The target was a tRNA methyltransferase from Vulcanibacillus modesticaldus, possibly a single domain of it.

Target sequence: MNSKLNPITRKFVNQRINTITPAELINLANQYHIPLSIEEAVNIIRILRKEKINIANKHQIMRLIKKIEKVVPPKTFKKIINLLKQF

Starting antibody Fv: VH: EVQLQQSGPGLVKPSQTLSLTCAISGDSISGAIILWNWIRQSPSRGLEWLGRTYYISRWRNDYAVSVKSRITINPDTSKNQFSLQLNSVTPEDTAVYYCARSAYEEVGGNLSGGMDVWGQGTMVTVSS VL: QAVVTQPASVSGSPGQSITISCTGTSSDVRDFLYVSWYQQHPGKAPKLIIYEVSNRPSGISYRFSGSKSGNTASLTISGLQAEDEANYYCSSSGSRPSFGGGTKVTVL

Backbone model:
Amino acid sequence: MNSKLNPITRKFVNQRINTITPAELINLANQYHIPLSIEEAVNIIRILRKEKINIANKHQIMRLIKKIEKVVPPKTFKKIINLLKQF
Amino acid sequence: EVQLQQSGPGLVKPSQTLSLTCAISGDSISGAIILWNWIRQSPSRGLEWLGRTYYISRWRNDYAVSVKSRITINPDTSKNQFSLQLNSVTPEDTAVYYCARSAYEEVGGNLSGGMDVWGQGTMVTVSS
Amino acid sequence: QAVVTQPASVSGSPGQSITISCTGTSSDVRDFLYVSWYQQHPGKAPKLIIYEVSNRPSGISYRFSGSKSGNTASLTISGLQAEDEANYYCSSSGSRPSFGGGTKVTVL
Repeated sequence: MNSKLNPITRKFVNQRINTITPAELINLANQYHIPLSIEEAVNIIRILRKEKINIANKHQIMRLIKKIEKVVPPKTFKKIINLLKQF
Repeated sequence: EVQLQQSGPGLVKPSQTLSLTCAISGDSISGAIILWNWIRQSPSRGLEWLGRTYYISRWRNDYAVSVKSRITINPDTSKNQFSLQLNSVTPEDTAVYYCARSAYEEVGGNLSGGMDVWGQGTMVTVSS
Repeated sequence: QAVVTQPASVSGSPGQSITISCTGTSSDVRDFLYVSWYQQHPGKAPKLIIYEVSNRPSGISYRFSGSKSGNTASLTISGLQAEDEANYYCSSSGSRPSFGGGTKVTVL
């Protein structure tokens, strides 16, 4: 889905995912009605900062999603996955 | 250097409200990804986290389930302080109360939530 | 309810190494991701000595080390000294911090 975005949108999304802070992630998630605790946001960012992310790399994204599953509640993870399907 | 200075009465009668203040020097209460905690300690319960306040676009609170119905933690940005109010106290609330800072920094090694700065402690006795 | 448990006491002789365990009681691994250790001498506030399982804050002796395996974290004090006699608390977090019951370290 997100790998089919036009090149300009893909570049913008890549910049955001590689630079987003825990506070920005909490605010962004609130906009989509996905409340994150500060610990959950920090853990997600720690995962995202271990490597440079390219959203066109489906194997990388799937691996990152599996790691995120382990640091958020199942209900929260389901909301994240449903949101990601829309993009 | 960040320092936390506590104040408040050490004796509170049952059914009344326990009220404490923690003054911050060397840091701003409004600092990004800084959490301001209250903890208490008694011989019967050891260290018990009570709650925290922090600012992310708005002031937010997290409270321990055990005290959630009775606790309020408020920031006071003009005085660079935060407070604890615990309603309807009983003798089981007798403890040494501490304020403490924890921080999550995006750069460097402090993405831990560990409490790295503590107030001096306030002994609060709940007794008739 | 404590999310983590610790032994009530541990003792050792000067120069020895001792280890204090901190065991998670929840089946949810998220409740045991962050482990910190605090040292508290009588009449003093707790002092952070280990954060994120194994990291030492600035000014903490390298004699203090931390590790984790499964749902058990460990604090090791090497080269035990009289000043190490204190209470030691682990803490874990998920969405809320939780402290262990504390371990009294006695230096014989």

All structures and outcomes here were computational predictions, not laboratory measurements. Each chain is numbered sequentially; H: and L: mark the antibody's heavy and light chains, and unprefixed residues belong to the target.

## Step 1: CDR-H3 and CDR-L3

With H:L111P and L:G94D, the modelled interface was essentially unchanged. H:Leu111 had rested against Val42 and Arg46, whereas proline made no steady contact, and L:Tyr34 lost its packing on Asn43. L:Asp94, like the glycine, only grazed Glu39. The leucine's contacts thus appeared dispensable, and the starting design remained the running best.

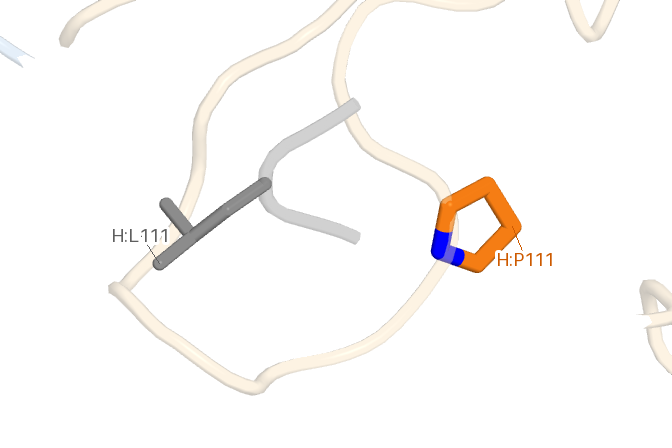
H:L111P, with the old binder laid onto the new pose and the old side chain gray, the new orange and target residues blue, though none is close enough to appear here. Only one of the repeated predictions is pictured each time, with dashes for its possible hydrogen bonds; only those that persist from model to model count as bonds in the text.

## Step 2: CDR-L2 and CDR-L3

The modelled interface deteriorated under L:E52F and L:S95T. Phenylalanine packed against Arg46 but could not reproduce the salt bridge of L:Glu52, and the hydrogen bond from L:Tyr34 to that arginine also disappeared. L:Thr95 brushed Glu39, where serine had brushed Ser37 as well. Depriving Arg46 of polar partners was the likelier cost.

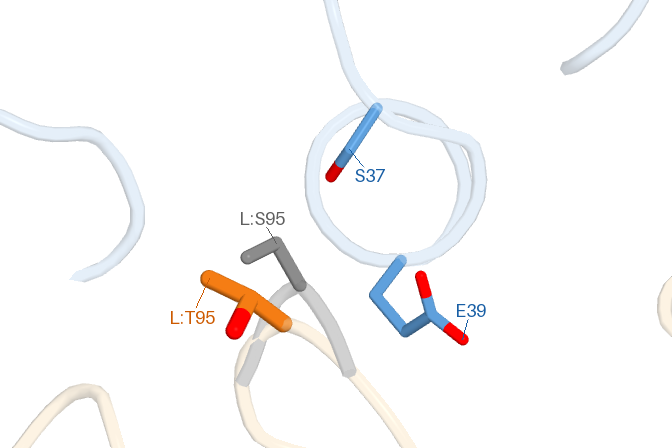
L:S95T beside Ser37 and Glu39.

## Step 3: CDR-H1 and CDR-L1

Combining H:L35F with L:R30Y made the modelled interface deteriorate sharply, leaving no reliable pose. H:Leu35 had packed on Ile38, while L:Arg30 had lain along Lys70, Val71, Val72 and Pro73, hydrogen-bonding to the Val72 backbone. Either aromatic ring might have fitted poorly, but their effects could not be separated.

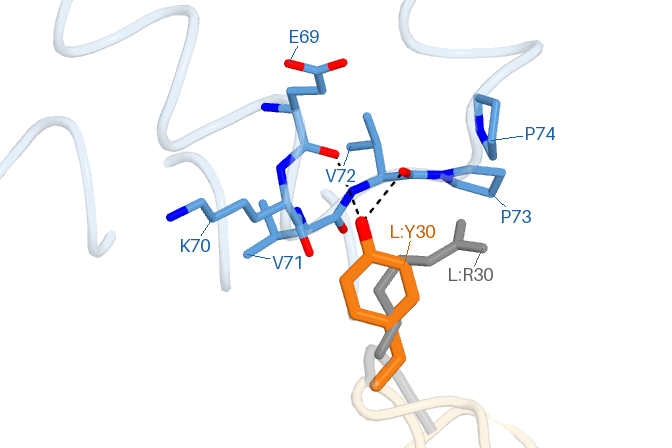
L:R30Y near the target stretch from Glu69 to Pro74.

## Step 4: CDR-H3 and CDR-L1

H:L111Q and L:R30V left the modelled interface about level with the running best, which stood. Glutamine gave up the leucine's contacts, again suggesting that they mattered little. L:Val30 retained nonpolar packing on Val71 and Val72 without the arginine's reach or hydrogen bond. Elsewhere, H:Ile33 gained contact with Pro22, perhaps offsetting L:Tyr34's separation from Arg46.

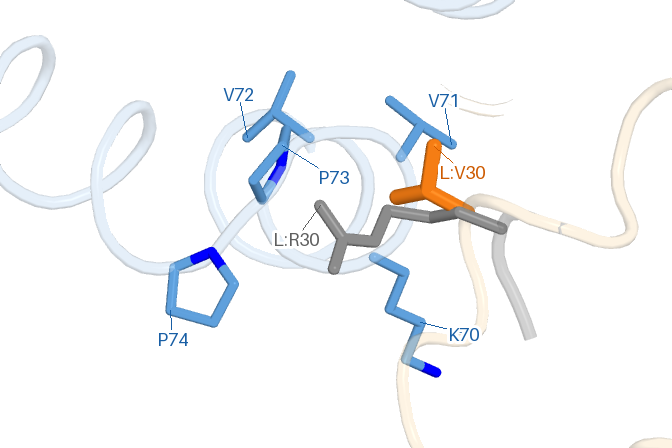
L:R30V beside the segment from Lys70 to Pro74.

## Step 5: CDR-H3 and CDR-L1

After H:Y104F and L:R30K, the modelled interface deteriorated, and the antibody could not be placed with confidence. H:Tyr104 had packed on Ile38, Glu39 and Val42 and hydrogen-bonded to Glu39, which phenylalanine, lacking the hydroxyl, could not do. Lysine preserved the charge of L:Arg30 but not its flat guanidinium group. Either conservative substitution could have been responsible.

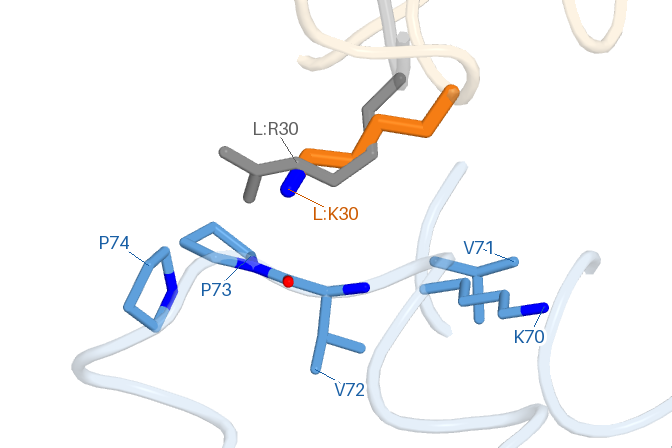
L:R30K with target residues Lys70 to Pro74.

## Step 6: CDR-H2 and CDR-L3

The pair H:R60W and L:G94R caused the modelled interface to deteriorate despite new contacts. Tryptophan packed on Ile26 and Asn30, which H:Arg60 had only skimmed. L:Arg94 hydrogen-bonded through its backbone to Ser37 and also bonded to the Val72 backbone. Meanwhile, L:Arg30 lost its packing on Val71, Val72 and Pro73, suggesting competition for that patch.

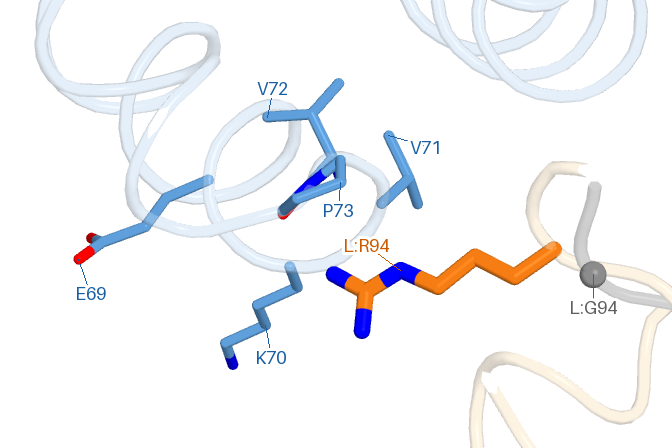
L:G94R near the stretch from Glu69 to Pro73.

## Step 7: CDR-L1

With L:D31Y and L:Y34F, the modelled interface improved. L:Tyr34 had hydrogen-bonded to and packed on Asn43 and Arg46; phenylalanine surrendered the bonds but extended the packing to Glu39 and Val42. L:Ser93 also gained packing and a hydrogen bond with Glu39. Losing the hydroxyl may have let the ring settle against this helix, although an indirect contribution from L:Tyr31, which like the aspartate made no steady contact, remained possible. Both substitutions entered the running best.

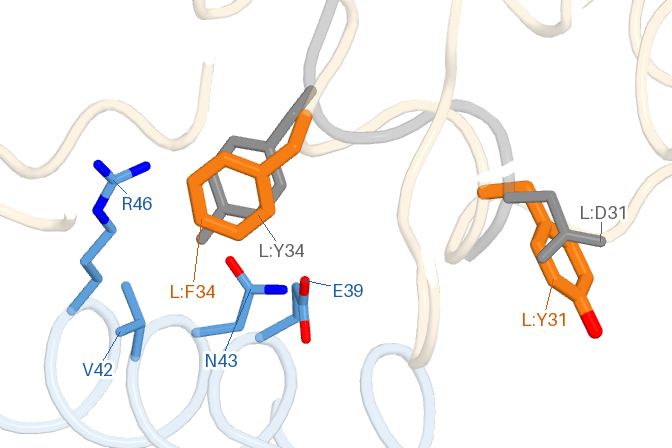
L:Y34F and L:D31Y, with Glu39, Val42, Asn43 and Arg46.

## Step 8: CDR-H3 and CDR-L1

The modelled interface improved when H:N110T and L:F32L were introduced. Neither position steadily touched the target before or after, so direct contacts did not explain the result. However, H:Glu106 gained packing on Val42 and Arg46 and a salt bridge with the latter, while H:Tyr54 left Ile38. A subtle reshaping of the loops was plausible. Both substitutions were carried forward in the running best.

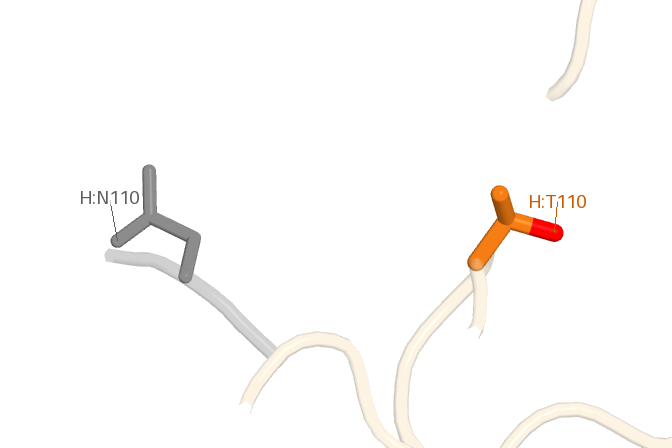
H:N110T, with the old binder laid onto the new pose and no target residue near enough to draw.

## Step 9: CDR-H3 and CDR-L3

H:S112N together with L:S93G produced a large deterioration in the modelled interface. Asparagine packed on Arg46, which H:Ser112 had scarcely reached, but glycine lost the packing and hydrogen bond of L:Ser93 with Glu39. H:Glu106 also stopped packing on Val42 and Arg46, and H:Arg60 lost a hydrogen bond to Asn30. Removing a partner of Glu39 and crowding Arg46 could both have contributed.

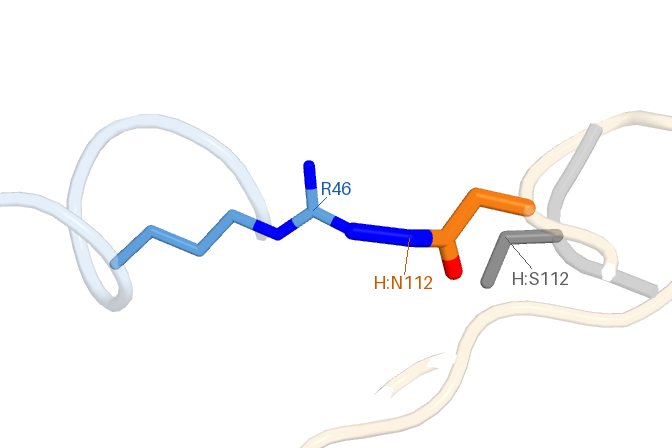
H:S112N next to Arg46.

## Step 10: CDR-H1 and CDR-L3

Two tyrosines, H:I33Y and L:S95Y, made the modelled interface deteriorate. H:Tyr33 packed on Pro22, Ala23 and Ile38 and hydrogen-bonded to the Ala23 backbone, where isoleucine had only grazed Ala23. In the running best, L:Ser95 hydrogen-bonded to Glu40 and, through its backbone, to Ser37; tyrosine merely packed on Ser37. The H:Arg60 bond to Asn30 and H:Glu106 packing on Val42 and Arg46 vanished too, apparently outweighing the gains.

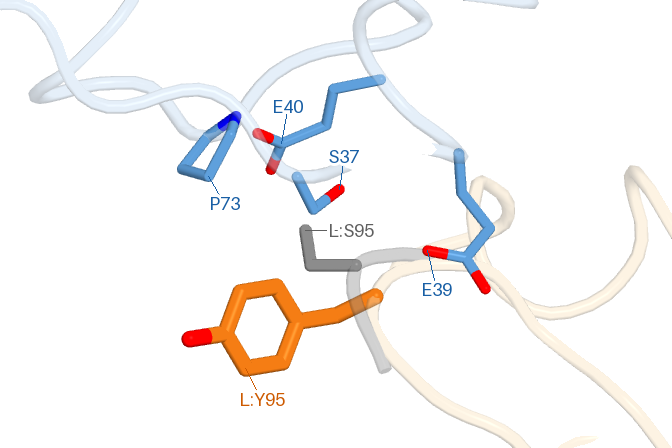
L:S95Y among Ser37, Glu39, Glu40 and Pro73.

## Step 11: CDR-H2 and CDR-L1

Under H:R60Q and L:R30F, the modelled interface deteriorated markedly. H:Arg60 had hydrogen-bonded to Asn27 and Asn30, whereas the shorter glutamine only brushed Ile26 and Asn30. L:Phe30 kept just Val71 from the arginine's stretch of Lys70 to Pro73, with L:Leu33 also settling on that valine. Both arginines seemed to offer a reach that their replacements lacked.

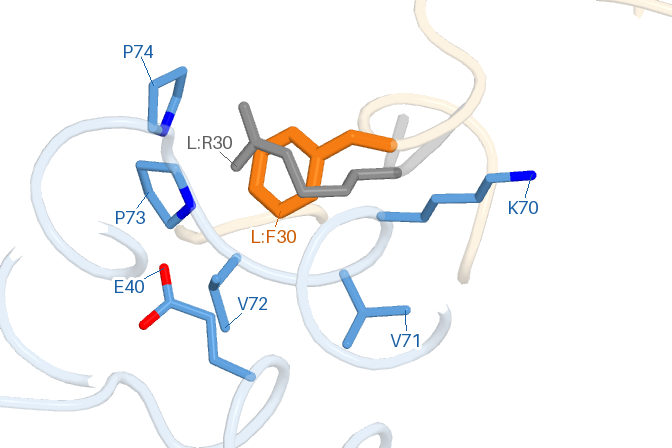
L:R30F with Glu40 and the segment from Lys70 to Pro74.

## Step 12: CDR-H2

H:R52K and H:I56Y led to a severe deterioration of the modelled interface, with no dependable pose. H:Arg52 had formed a salt bridge with Glu39, and H:Ile56 had packed on Ala23. Lysine may have lacked the geometry to pair with the carboxylate, or tyrosine may have been too large for its place.

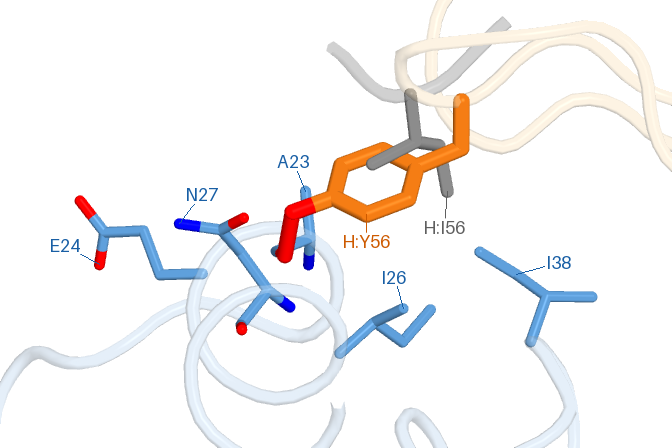
H:I56Y near Ala23, Glu24, Ile26, Asn27 and Ile38.

## Step 13: CDR-H2 and CDR-L1

The modelled interface deteriorated greatly with H:R58M and L:V29F. H:Arg58 had only skimmed Asn30, and L:Val29 Lys70; neither replacement made steady contact. Such minor direct losses hardly explained the outcome. Loop disturbance was possible, since L:Tyr31 gained contact with Lys70 while H:Arg60 lost its bond to Asn30, H:Glu106 its packing on Arg46 and H:Val107 its packing on Ile38.

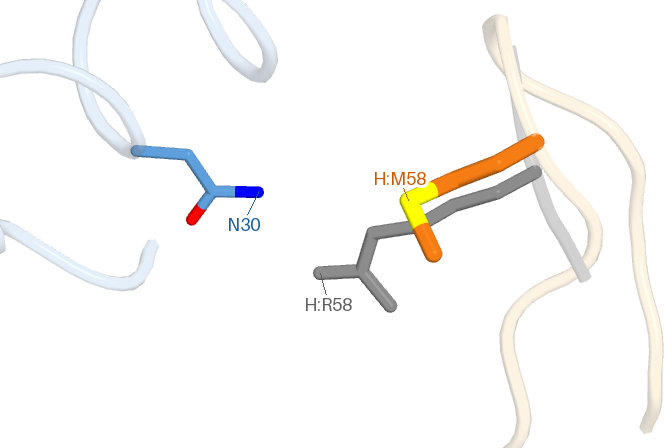
H:R58M beside Asn30.

## Step 14: CDR-H3 and CDR-L3

Following H:E106D and L:S95R, the modelled interface deteriorated steeply. H:Glu106 had packed on Pro22, Val42 and Arg46 and formed a salt bridge with Arg46; aspartate, one methylene shorter, only grazed Pro22. L:Arg95 exchanged the serine's hydrogen bonds for a salt bridge with Glu40, a bond to the Pro35 backbone and packing on Glu40 and Pro73. These gains did not compensate, suggesting that the glutamate's length mattered, although the arginine might itself have been disruptive.

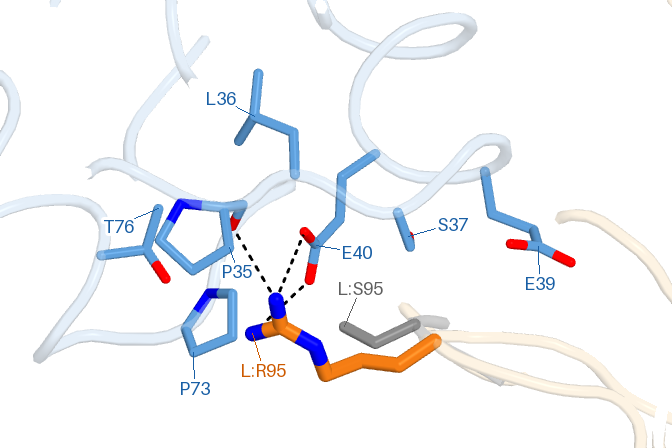
L:S95R amid Pro35, Leu36, Ser37, Glu39, Glu40, Pro73 and Thr76.

## Step 15: CDR-H2 and CDR-L3

Introducing H:R52E and L:R96K made the modelled interface deteriorate drastically, and no credible pose emerged. The charge reversal replaced H:Arg52, a salt-bridge partner of Glu39, with an acid expected to repel it. This seemed the likelier cause, because L:Arg96 had made only glancing contact with Glu39 and lysine retained its charge.

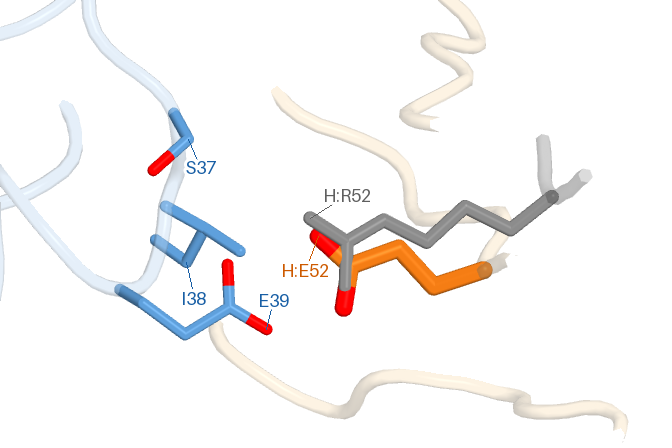
H:R52E near Ser37, Ile38 and Glu39.

## Step 16: CDR-L1 and CDR-L2

A large deterioration of the modelled interface followed L:R30M and L:E52F. Methionine packed on Val71 and Val72 but missed Lys70 and Pro73. Phenylalanine again traded the salt bridge with Arg46 for packing, and H:Glu106 lost packing on Val42 and Arg46. Since valine had been tolerated with the same contacts as methionine, albeit in the starting design, suspicion fell more on the lost salt bridge.

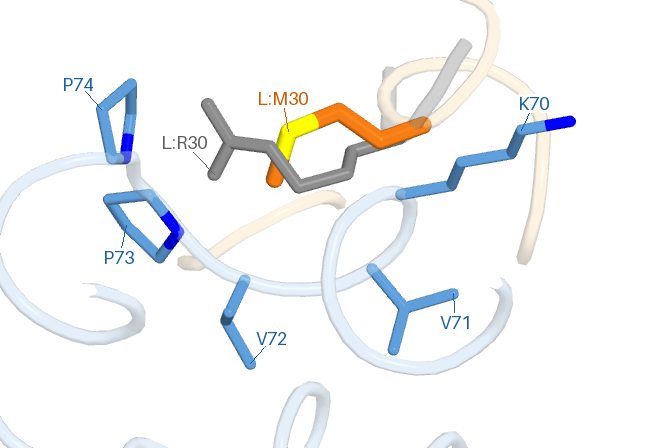
L:R30M alongside the stretch from Lys70 to Pro74.

## Step 17: CDR-H1 and CDR-L3

With H:I33M and L:G94F, the modelled interface deteriorated. H:Met33 brushed Pro22, Ala23, Ile38 and Val42, where isoleucine had brushed only Ala23. L:Gly94 had lain loosely by Ser37, Glu39 and Glu40, whereas phenylalanine packed on Val71, Val72 and Pro73. H:Glu106 lost its Arg46 salt bridge and its packing on Val42 and Arg46, suggesting that the added bulk shifted the pose.

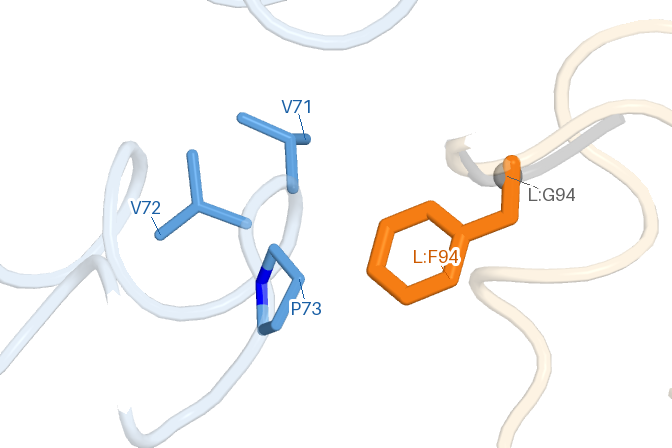
L:G94F against Val71, Val72 and Pro73.

## The final design and the target's preferences

The overall best was the design from step 8, carrying L:D31Y, L:F32L, L:Y34F and H:N110T. Its modelled interface was confidently predicted and greatly improved over the start.

Final sequence: VH: EVQLQQSGPGLVKPSQTLSLTCAISGDSISGAIILWNWIRQSPSRGLEWLGRTYYISRWRNDYAVSVKSRITINPDTSKNQFSLQLNSVTPEDTAVYYCARSAYEEVGGTLSGGMDVWGQGTMVTVSS VL: QAVVTQPASVSGSPGQSITISCTGTSSDVRYLLFVSWYQQHPGKAPKLIIYEVSNRPSGISYRFSGSKSGNTASLTISGLQAEDEANYYCSSSGSRPSFGGGTKVTVL

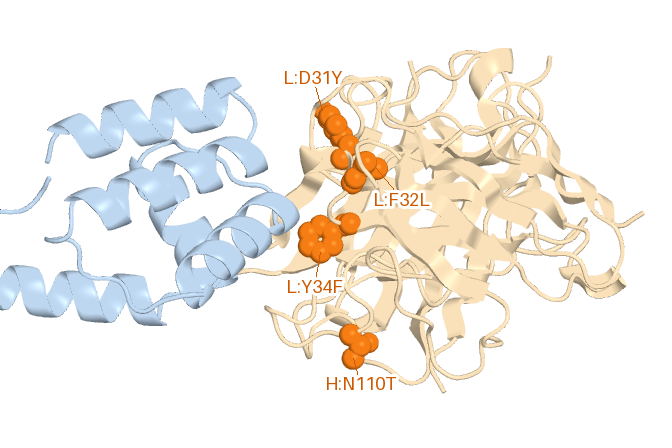
The final complex, with the target pale blue, the binder pale orange and the side chains differing from the start as orange spheres.

Because substitutions came in pairs, individual preferences remained inferences. The predictions favored a binder centered on the helix spanning Ile38 to Arg46. Glu39 was best served by H:Arg52 and the hydroxyls of H:Tyr104 and L:Ser93, and Arg46 by full-length acidic side chains at H:Glu106 and L:Glu52. L:Phe34, H:Tyr104 and H:Val107 supplied nonpolar packing along this helix. Around it, the predictions favored H:Ile56 on Ala23, H:Ser57 bonding to Asn27, a long hydrogen-bond donor at H:Arg60 for Asn27 and Asn30, a small polar L:Ser95 for Ser37 and Glu40, and L:Arg30 along Lys70 to Pro73, although valine was tolerated there in the starting design.

The predictions argued against removing or shortening the charged partners of Glu39 and Arg46, and against bulky residues at H:33, L:94 or L:95, whose new contacts came with the loss of established ones.